Client: How does a binder cover a patch where small hydrophobic side chains lie among charged ones, without stranding a charge away from water? My target is a glutaredoxin domain-containing protein from Alcaligenaceae.

Target: MHIALYTTAACDECAKTKAALVARGIRFTERSVAEHQRALVAKGFDGPPVIAFSVESELVTWQGYRQDLIDLLADLIEYGLLPRHGFRDLCDARDAVLTRFQAMQHIRGHQLDADEFFADHGKHPLYRGAVLLDWLGY

Starting 77-residue minibinder: GIRGEINDDVEFEAFIKDEDDDTVVLEVEFRTKSGERYFATYIQDKDGNVYIESIDSPSIEEYAEIARDLLEIALQR

Structure prediction before any mutation:
Amino acid sequence: MHIALYTTAACDECAKTKAALVARGIRFTERSVAEHQRALVAKGFDGPPVIAFSVESELVTWQGYRQDLIDLLADLIEYGLLPRHGFRDLCDARDAVLTRFQAMQHIRGHQLDADEFFADHGKHPLYRGAVLLDWLGY
Amino acid sequence: GIRGEINDDVEFEAFIKDEDDDTVVLEVEFRTKSGERYFATYIQDKDGNVYIESIDSPSIEEYAEIARDLLEIALQR
């Protein structure tokens, strides 16, 4: 898995984000925001830092120093994503990591409205399995 | 295919259409919530750099730039 971190000079949140990634042993490639500014603005990101990576053919991105998401990323790197086909072990599923797209797929598979989930829990790039399972009523 | 989100309204999916020792050709579909679809063609060179070959509408030009950056990340080894 290849992780990109977009930064600028003199950026306190970039330094916090680098430190958090290093503390978790997460390798990354640093990219300059200046060379990618149009793309980041068009995506709706206000500024650095920006993290981007691909997992199981899904691109995941977020902006800002997000220790909560970096912790989920560390677990995702070590254990992988929640398997796409059901919940064979609820204890394992509760500790697993999901992308927003995976969460939507599970919600739609239960014939429920994903916008209600996002209203209750926010629209995040990653979720802990417990959040989704509790919302679904497991 | 490789999928991603541009913003709340626009997502994309990339498909490898052709591949040889030196290049990969990708066809990328952009989809809006209203059901509009747009297409672009990308080329990855042997160094892993991704370039926009063509887009079918100027309305997606900035979305195509975002997708280019993200696809470089997804296609690295």

Consultant: It has to match shape and charge together, here using mainly a helix and its first strand. None of these binders has been made or assayed; structures and outcomes alike are predictions. Each mutant carries replacements in the binder and is compared with the incumbent, the best design so far.

Client: What are D69→M, E72→D and R77→S likely to do to binding? D69 hydrogen-bonds to target R31 and H36, E72 forms a salt bridge with R31, and R77 has no lasting contact.

Consultant: Likely enhance it, so this mutant becomes the incumbent. M69 rests against target Y6, A39 and L40, D72 keeps the bridge, and S77 grazes target H2. The added hydrophobic packing may help, but this comparison cannot separate the three replacements.

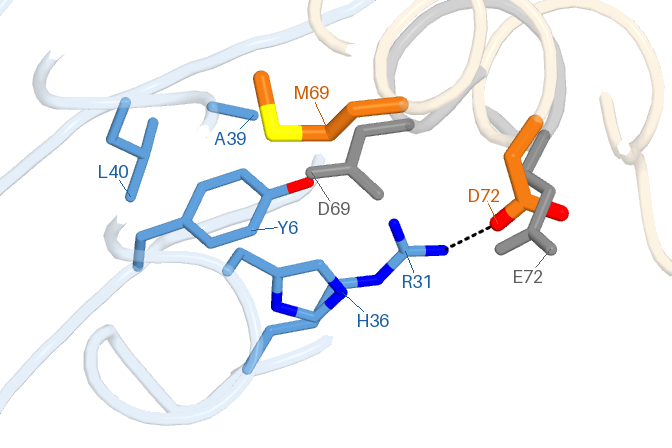
D69→M and E72→D, with old side chains gray, new ones orange, and target Y6, R31, H36, A39 and L40 blue. In every panel, a dashed line is a polar contact in that particular model; only those that persist from model to model count as bonds in the text.

Client: E62 lies against target A42. Does E62→D compromise recognition?

Consultant: No, predicted recognition improves, and D62 is kept. It still touches A42 and adds a salt bridge to target R38, which binder E61 and E65 now also meet. The shorter acid probably sits better beside that arginine.

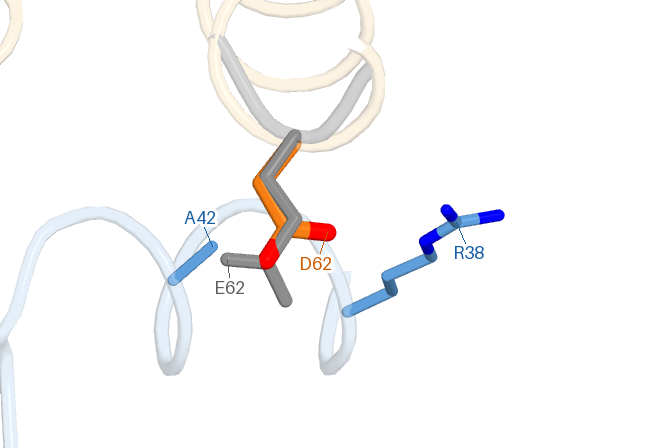
E62→D with target R38 and A42.

Client: M69 now contacts target Y6, H36, A39 and L40. If M69→D were the only difference, would binding remain the same?

Consultant: No, it would be expected to decrease, so M69 stays. Aspartate recovers the hydrogen bonds to target R31 and H36 but gives up methionine's packing, while binder E61 and E65 leave target R38. This patch apparently rewards nonpolar coverage over those bonds.

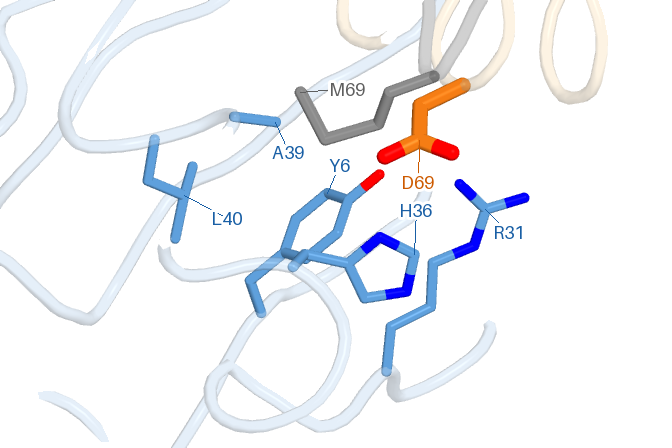
M69→D with target Y6, R31, H36, A39 and L40.

Client: F12 leans on target L59. Is F12→V an improvement?

Consultant: No, a large predicted regression. Valine makes no lasting contact with the target, probably because it is too short to reach L59.

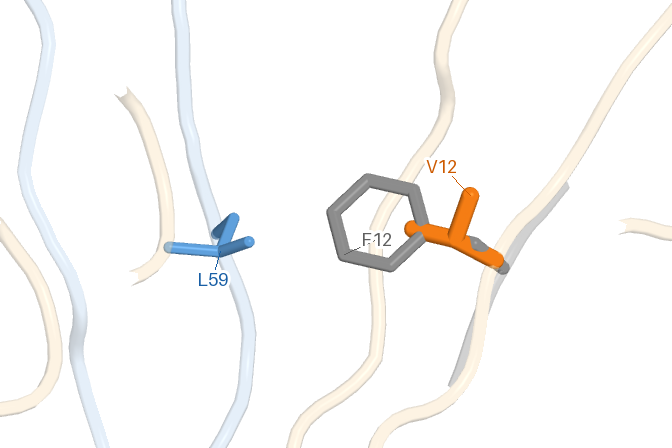
F12→V with target L59.

Client: I66 sits against target A39, A42 and K43. What's I66→Q likely to do to binding?

Consultant: Likely diminish it greatly. Glutamine touches A42 and K43 and hydrogen-bonds to their backbone, but loses A39, and binder D62 slips off A42. The new bonds may not repay the cost of stripping water from an amide.

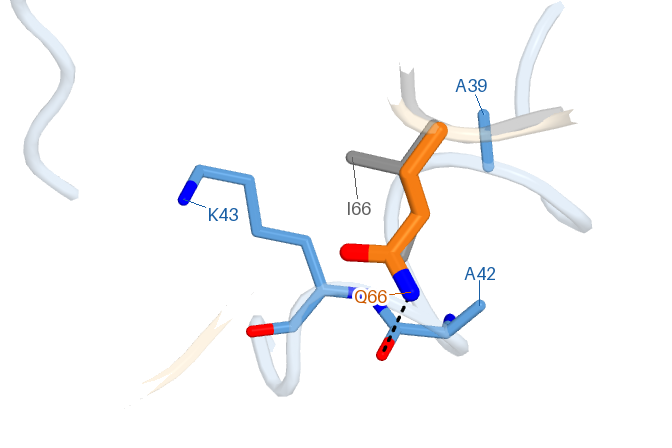
I66→Q with target A39, A42 and K43.

Client: Do I66→L and I73→M compromise recognition? I66 has those same partners, and I73 covers target A4, Y6, A52 and F53.

Consultant: Yes, modelled recognition suffers badly. L66 misses target A42, M73 trades target Y6 for H2, and neighbouring helix residues lose contacts too. Both replacements are hydrophobic, which suggests that shape matters, though neither can be blamed alone.

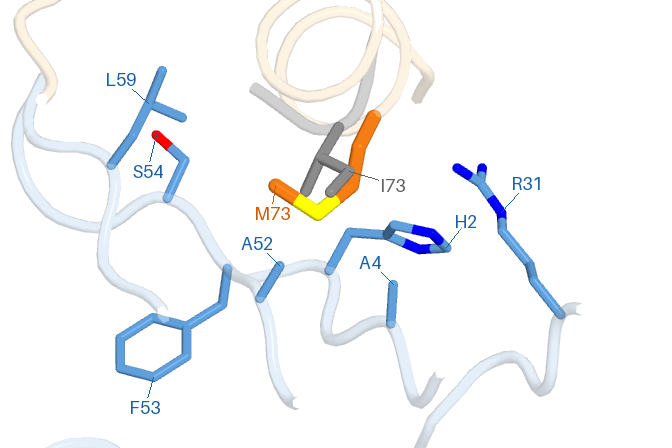
I73→M with target residues including H2, A4, A52 and F53.

Client: F12 and A74 touch target L59, and D72 pairs with target R31. With F12→M, D72→E and A74→N, would binding remain the same?

Consultant: No, it is predicted to fall sharply. No reliable bound arrangement emerges, so there are no new contacts to interpret. Disturbed packing around L59 is one possible cause.

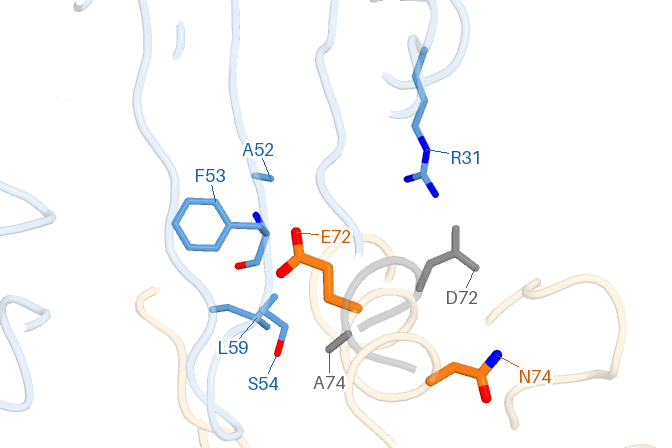
A74→N and D72→E, superimposed on the incumbent's pose, with target R31, A52, F53, S54 and L59.

Client: Is the mutant with E5→D, M69→I and L70→I an improvement? E5 has a backbone hydrogen bond with target K43 and a salt bridge to target R100, M69 covers the target's Y6 patch, and L70 meets its L59.

Consultant: No, a severe computed regression, and the binder's placement is uncertain. A shorter acid might miss R100, or beta-branched residues might fit poorly at these helix positions, but both are conjectures.

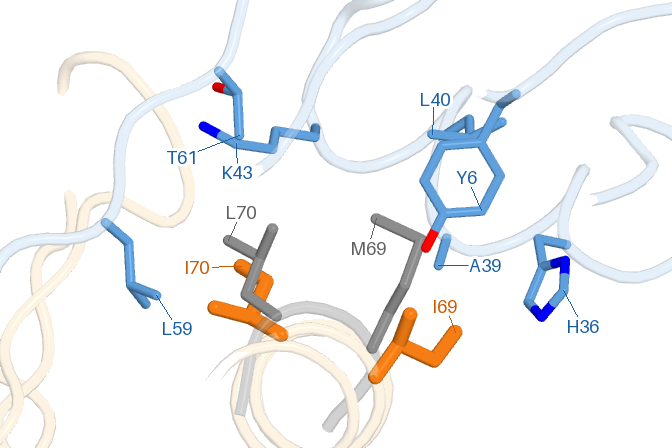
M69→I and L70→I with target residues including Y6, L40 and L59.

Client: What are R3→L, F12→W and E65→K likely to do? R3 pairs backbones with target S57 and L59, bridges to its E58 and touches its F101. F12 meets target L59, and E65 meets target R38 and A39.

Consultant: Likely weaken binding greatly. The model cannot place this mutant with confidence. Losing the E58 bridge, enlarging the ring or putting lysine beside R38 could each contribute.

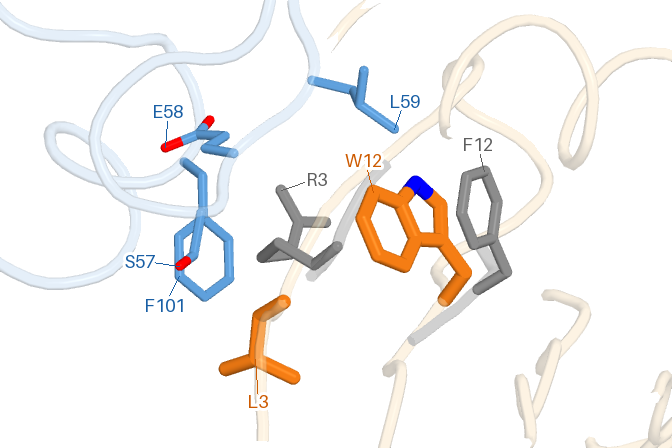
R3→L and F12→W, superimposed on the incumbent's pose, with target S57, E58, L59 and F101.

Client: Do R3→H, I66→Q and M69→D compromise recognition? The old residues contact the target around E58, A42 and Y6, respectively.

Consultant: Yes, predicted recognition is heavily compromised, with no dependable pose. I66→Q and M69→D are each unfavorable alone, so histidine's share is unknown.

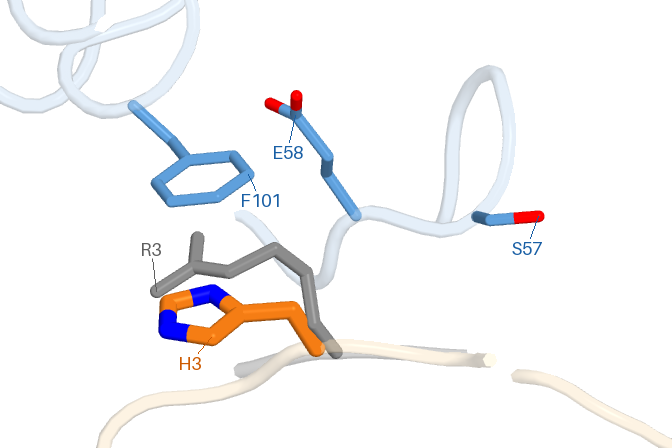
R3→H with target S57, E58 and F101.

Client: L70 touches target L59. If L70→W were the only difference, would binding remain the same?

Consultant: No, computed binding drops steeply. Tryptophan keeps L59 and also reaches target Y6, K43, A52 and T61, yet binder R3 loses its bridge to target E58. The bulky ring may shift the fit enough to outweigh its extra contacts.

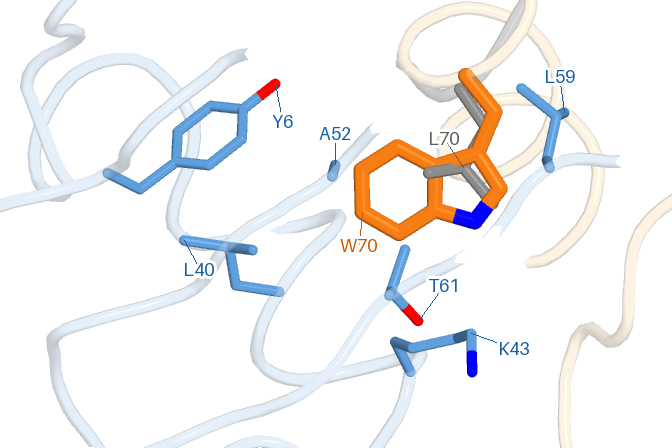
L70→W with target Y6, L40, K43, A52, L59 and T61.

Client: D62 bridges to target R38 and touches its A42, while L71 only brushes its L59. Do D62→F and L71→M represent an improvement?

Consultant: No, a major predicted regression, without a trustworthy complex to inspect. Removing the acid beside R38 is a plausible cause, though L71→M cannot be cleared.

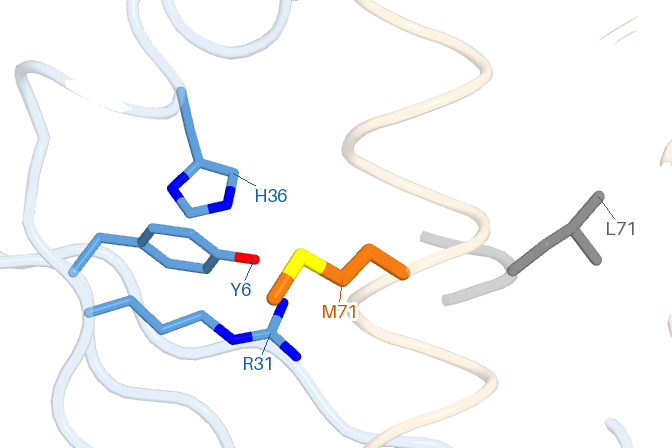
L71→M, superimposed on the incumbent's pose, with target Y6, R31 and H36.

Client: F12 and L70 both rest on target L59. What are F12→R and L70→V likely to do to binding?

Consultant: Likely diminish it severely. The bound geometry is unresolved, but a charged residue and a shortened one would presumably cover that leucine poorly.

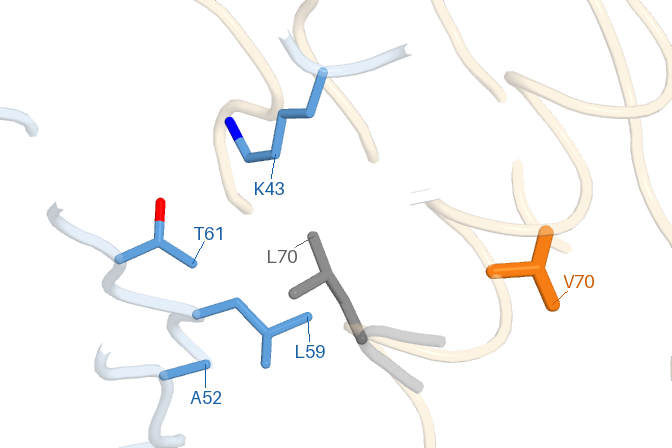
L70→V, superimposed on the incumbent's pose, with target K43, A52, L59 and T61.

Client: R3 engages target S57, E58, L59 and F101. Does R3→E alone compromise recognition?

Consultant: Yes, greatly, according to the prediction. Glutamate keeps the backbone pairing and the F101 contact but loses E58, probably through repulsion between the acids. Binder M69 and A74 also shed contacts, and a new hydrogen bond from binder Q76 to target R31 apparently fails to compensate.

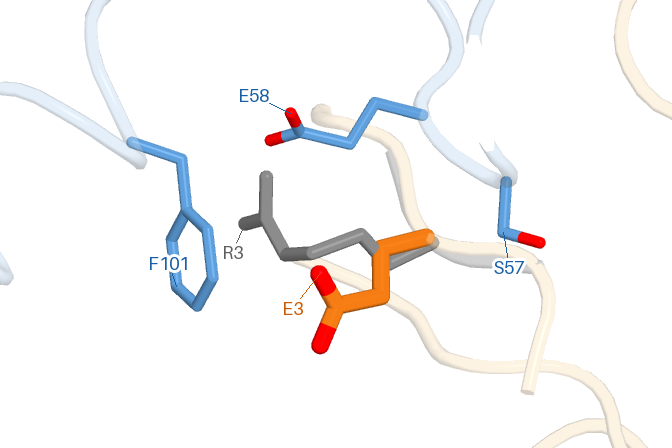
R3→E with target S57, E58 and F101.

Client: D21, in a loop, has no regular target partner, and I66 touches target A39, A42 and K43. With D21→E and I66→V, would binding remain the same?

Consultant: No, it is predicted to increase, making this mutant the incumbent. E21 still has no partner, and V66 keeps isoleucine's. The smaller branched side chain may fit more comfortably, but the unchanged contacts do not explain the gain, and neither replacement is seen alone.

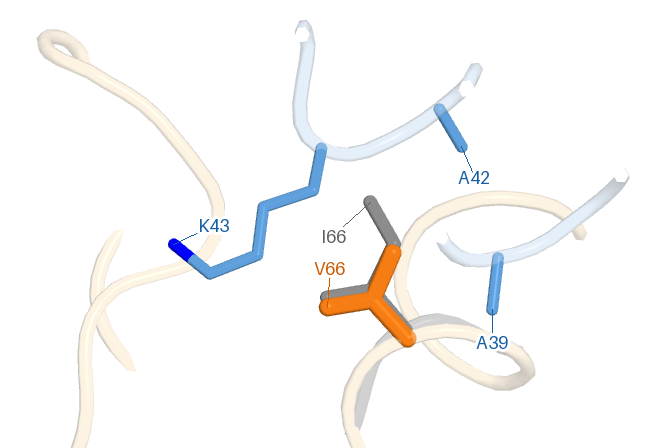
I66→V with target A39, A42 and K43.

Client: E29, on the third strand, makes no persistent target contact. Is E29→V an improvement?

Consultant: No; predicted binding is about the same, and the incumbent stays. Valine also leaves the target alone, which probably explains why.

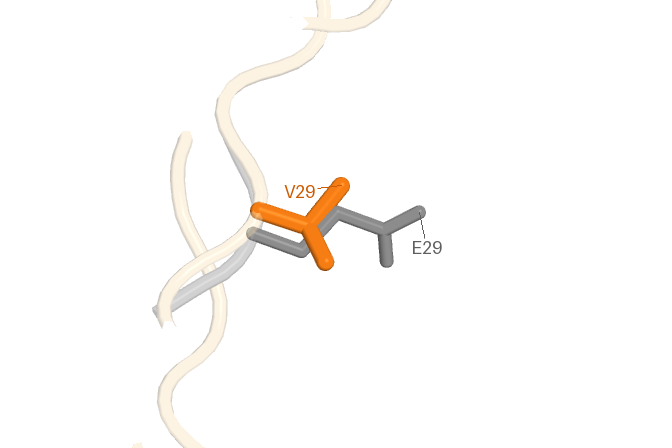
E29→V, with no target residue near enough to draw.

Client: Which design is best overall?

Consultant: The one carrying D21→E, E62→D, I66→V, D69→M, E72→D and R77→S. It is predicted to bind far better than the starting design, with a confidently modelled interface.

Its sequence: GIRGEINDDVEFEAFIKDEDEDTVVLEVEFRTKSGERYFATYIQDKDGNVYIESIDSPSIEDYAEVARMLLDIALQS

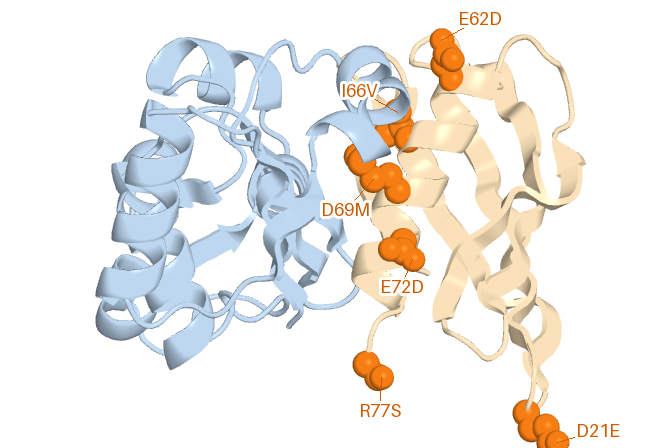
The final complex, with the target pale blue, the binder pale orange, and side chains that differ from the start as orange spheres.

Client: What does this target want from a binder?

Consultant: The predictions favor closely fitted hydrophobic side chains along the binder's helix: methionine at 69 over target Y6, H36, A39 and L40, and a compact branched residue such as valine at 66 against target A39, A42 and K43. Binder F12 and L70 cover target L59, joined by I2 and A74. Binder I73 lies across the target's strands, though its contribution is never isolated.

Around that core, they favor complementary charges, most clearly binder R3 facing target E58 and binder D62 facing target R38. The best model also keeps the first strand's backbone pairing with target S57 and L59, and bridges binder E5, D8 and D72 to target R100, K123 and R31, respectively.

In the binder, they disfavor an acid at 3 or 69, a short residue like valine at 12, a polar amide at 66 and tryptophan's bulk at 70. Extra contacts or hydrogen bonds are not expected to help when they cost the existing packing or charge pairs.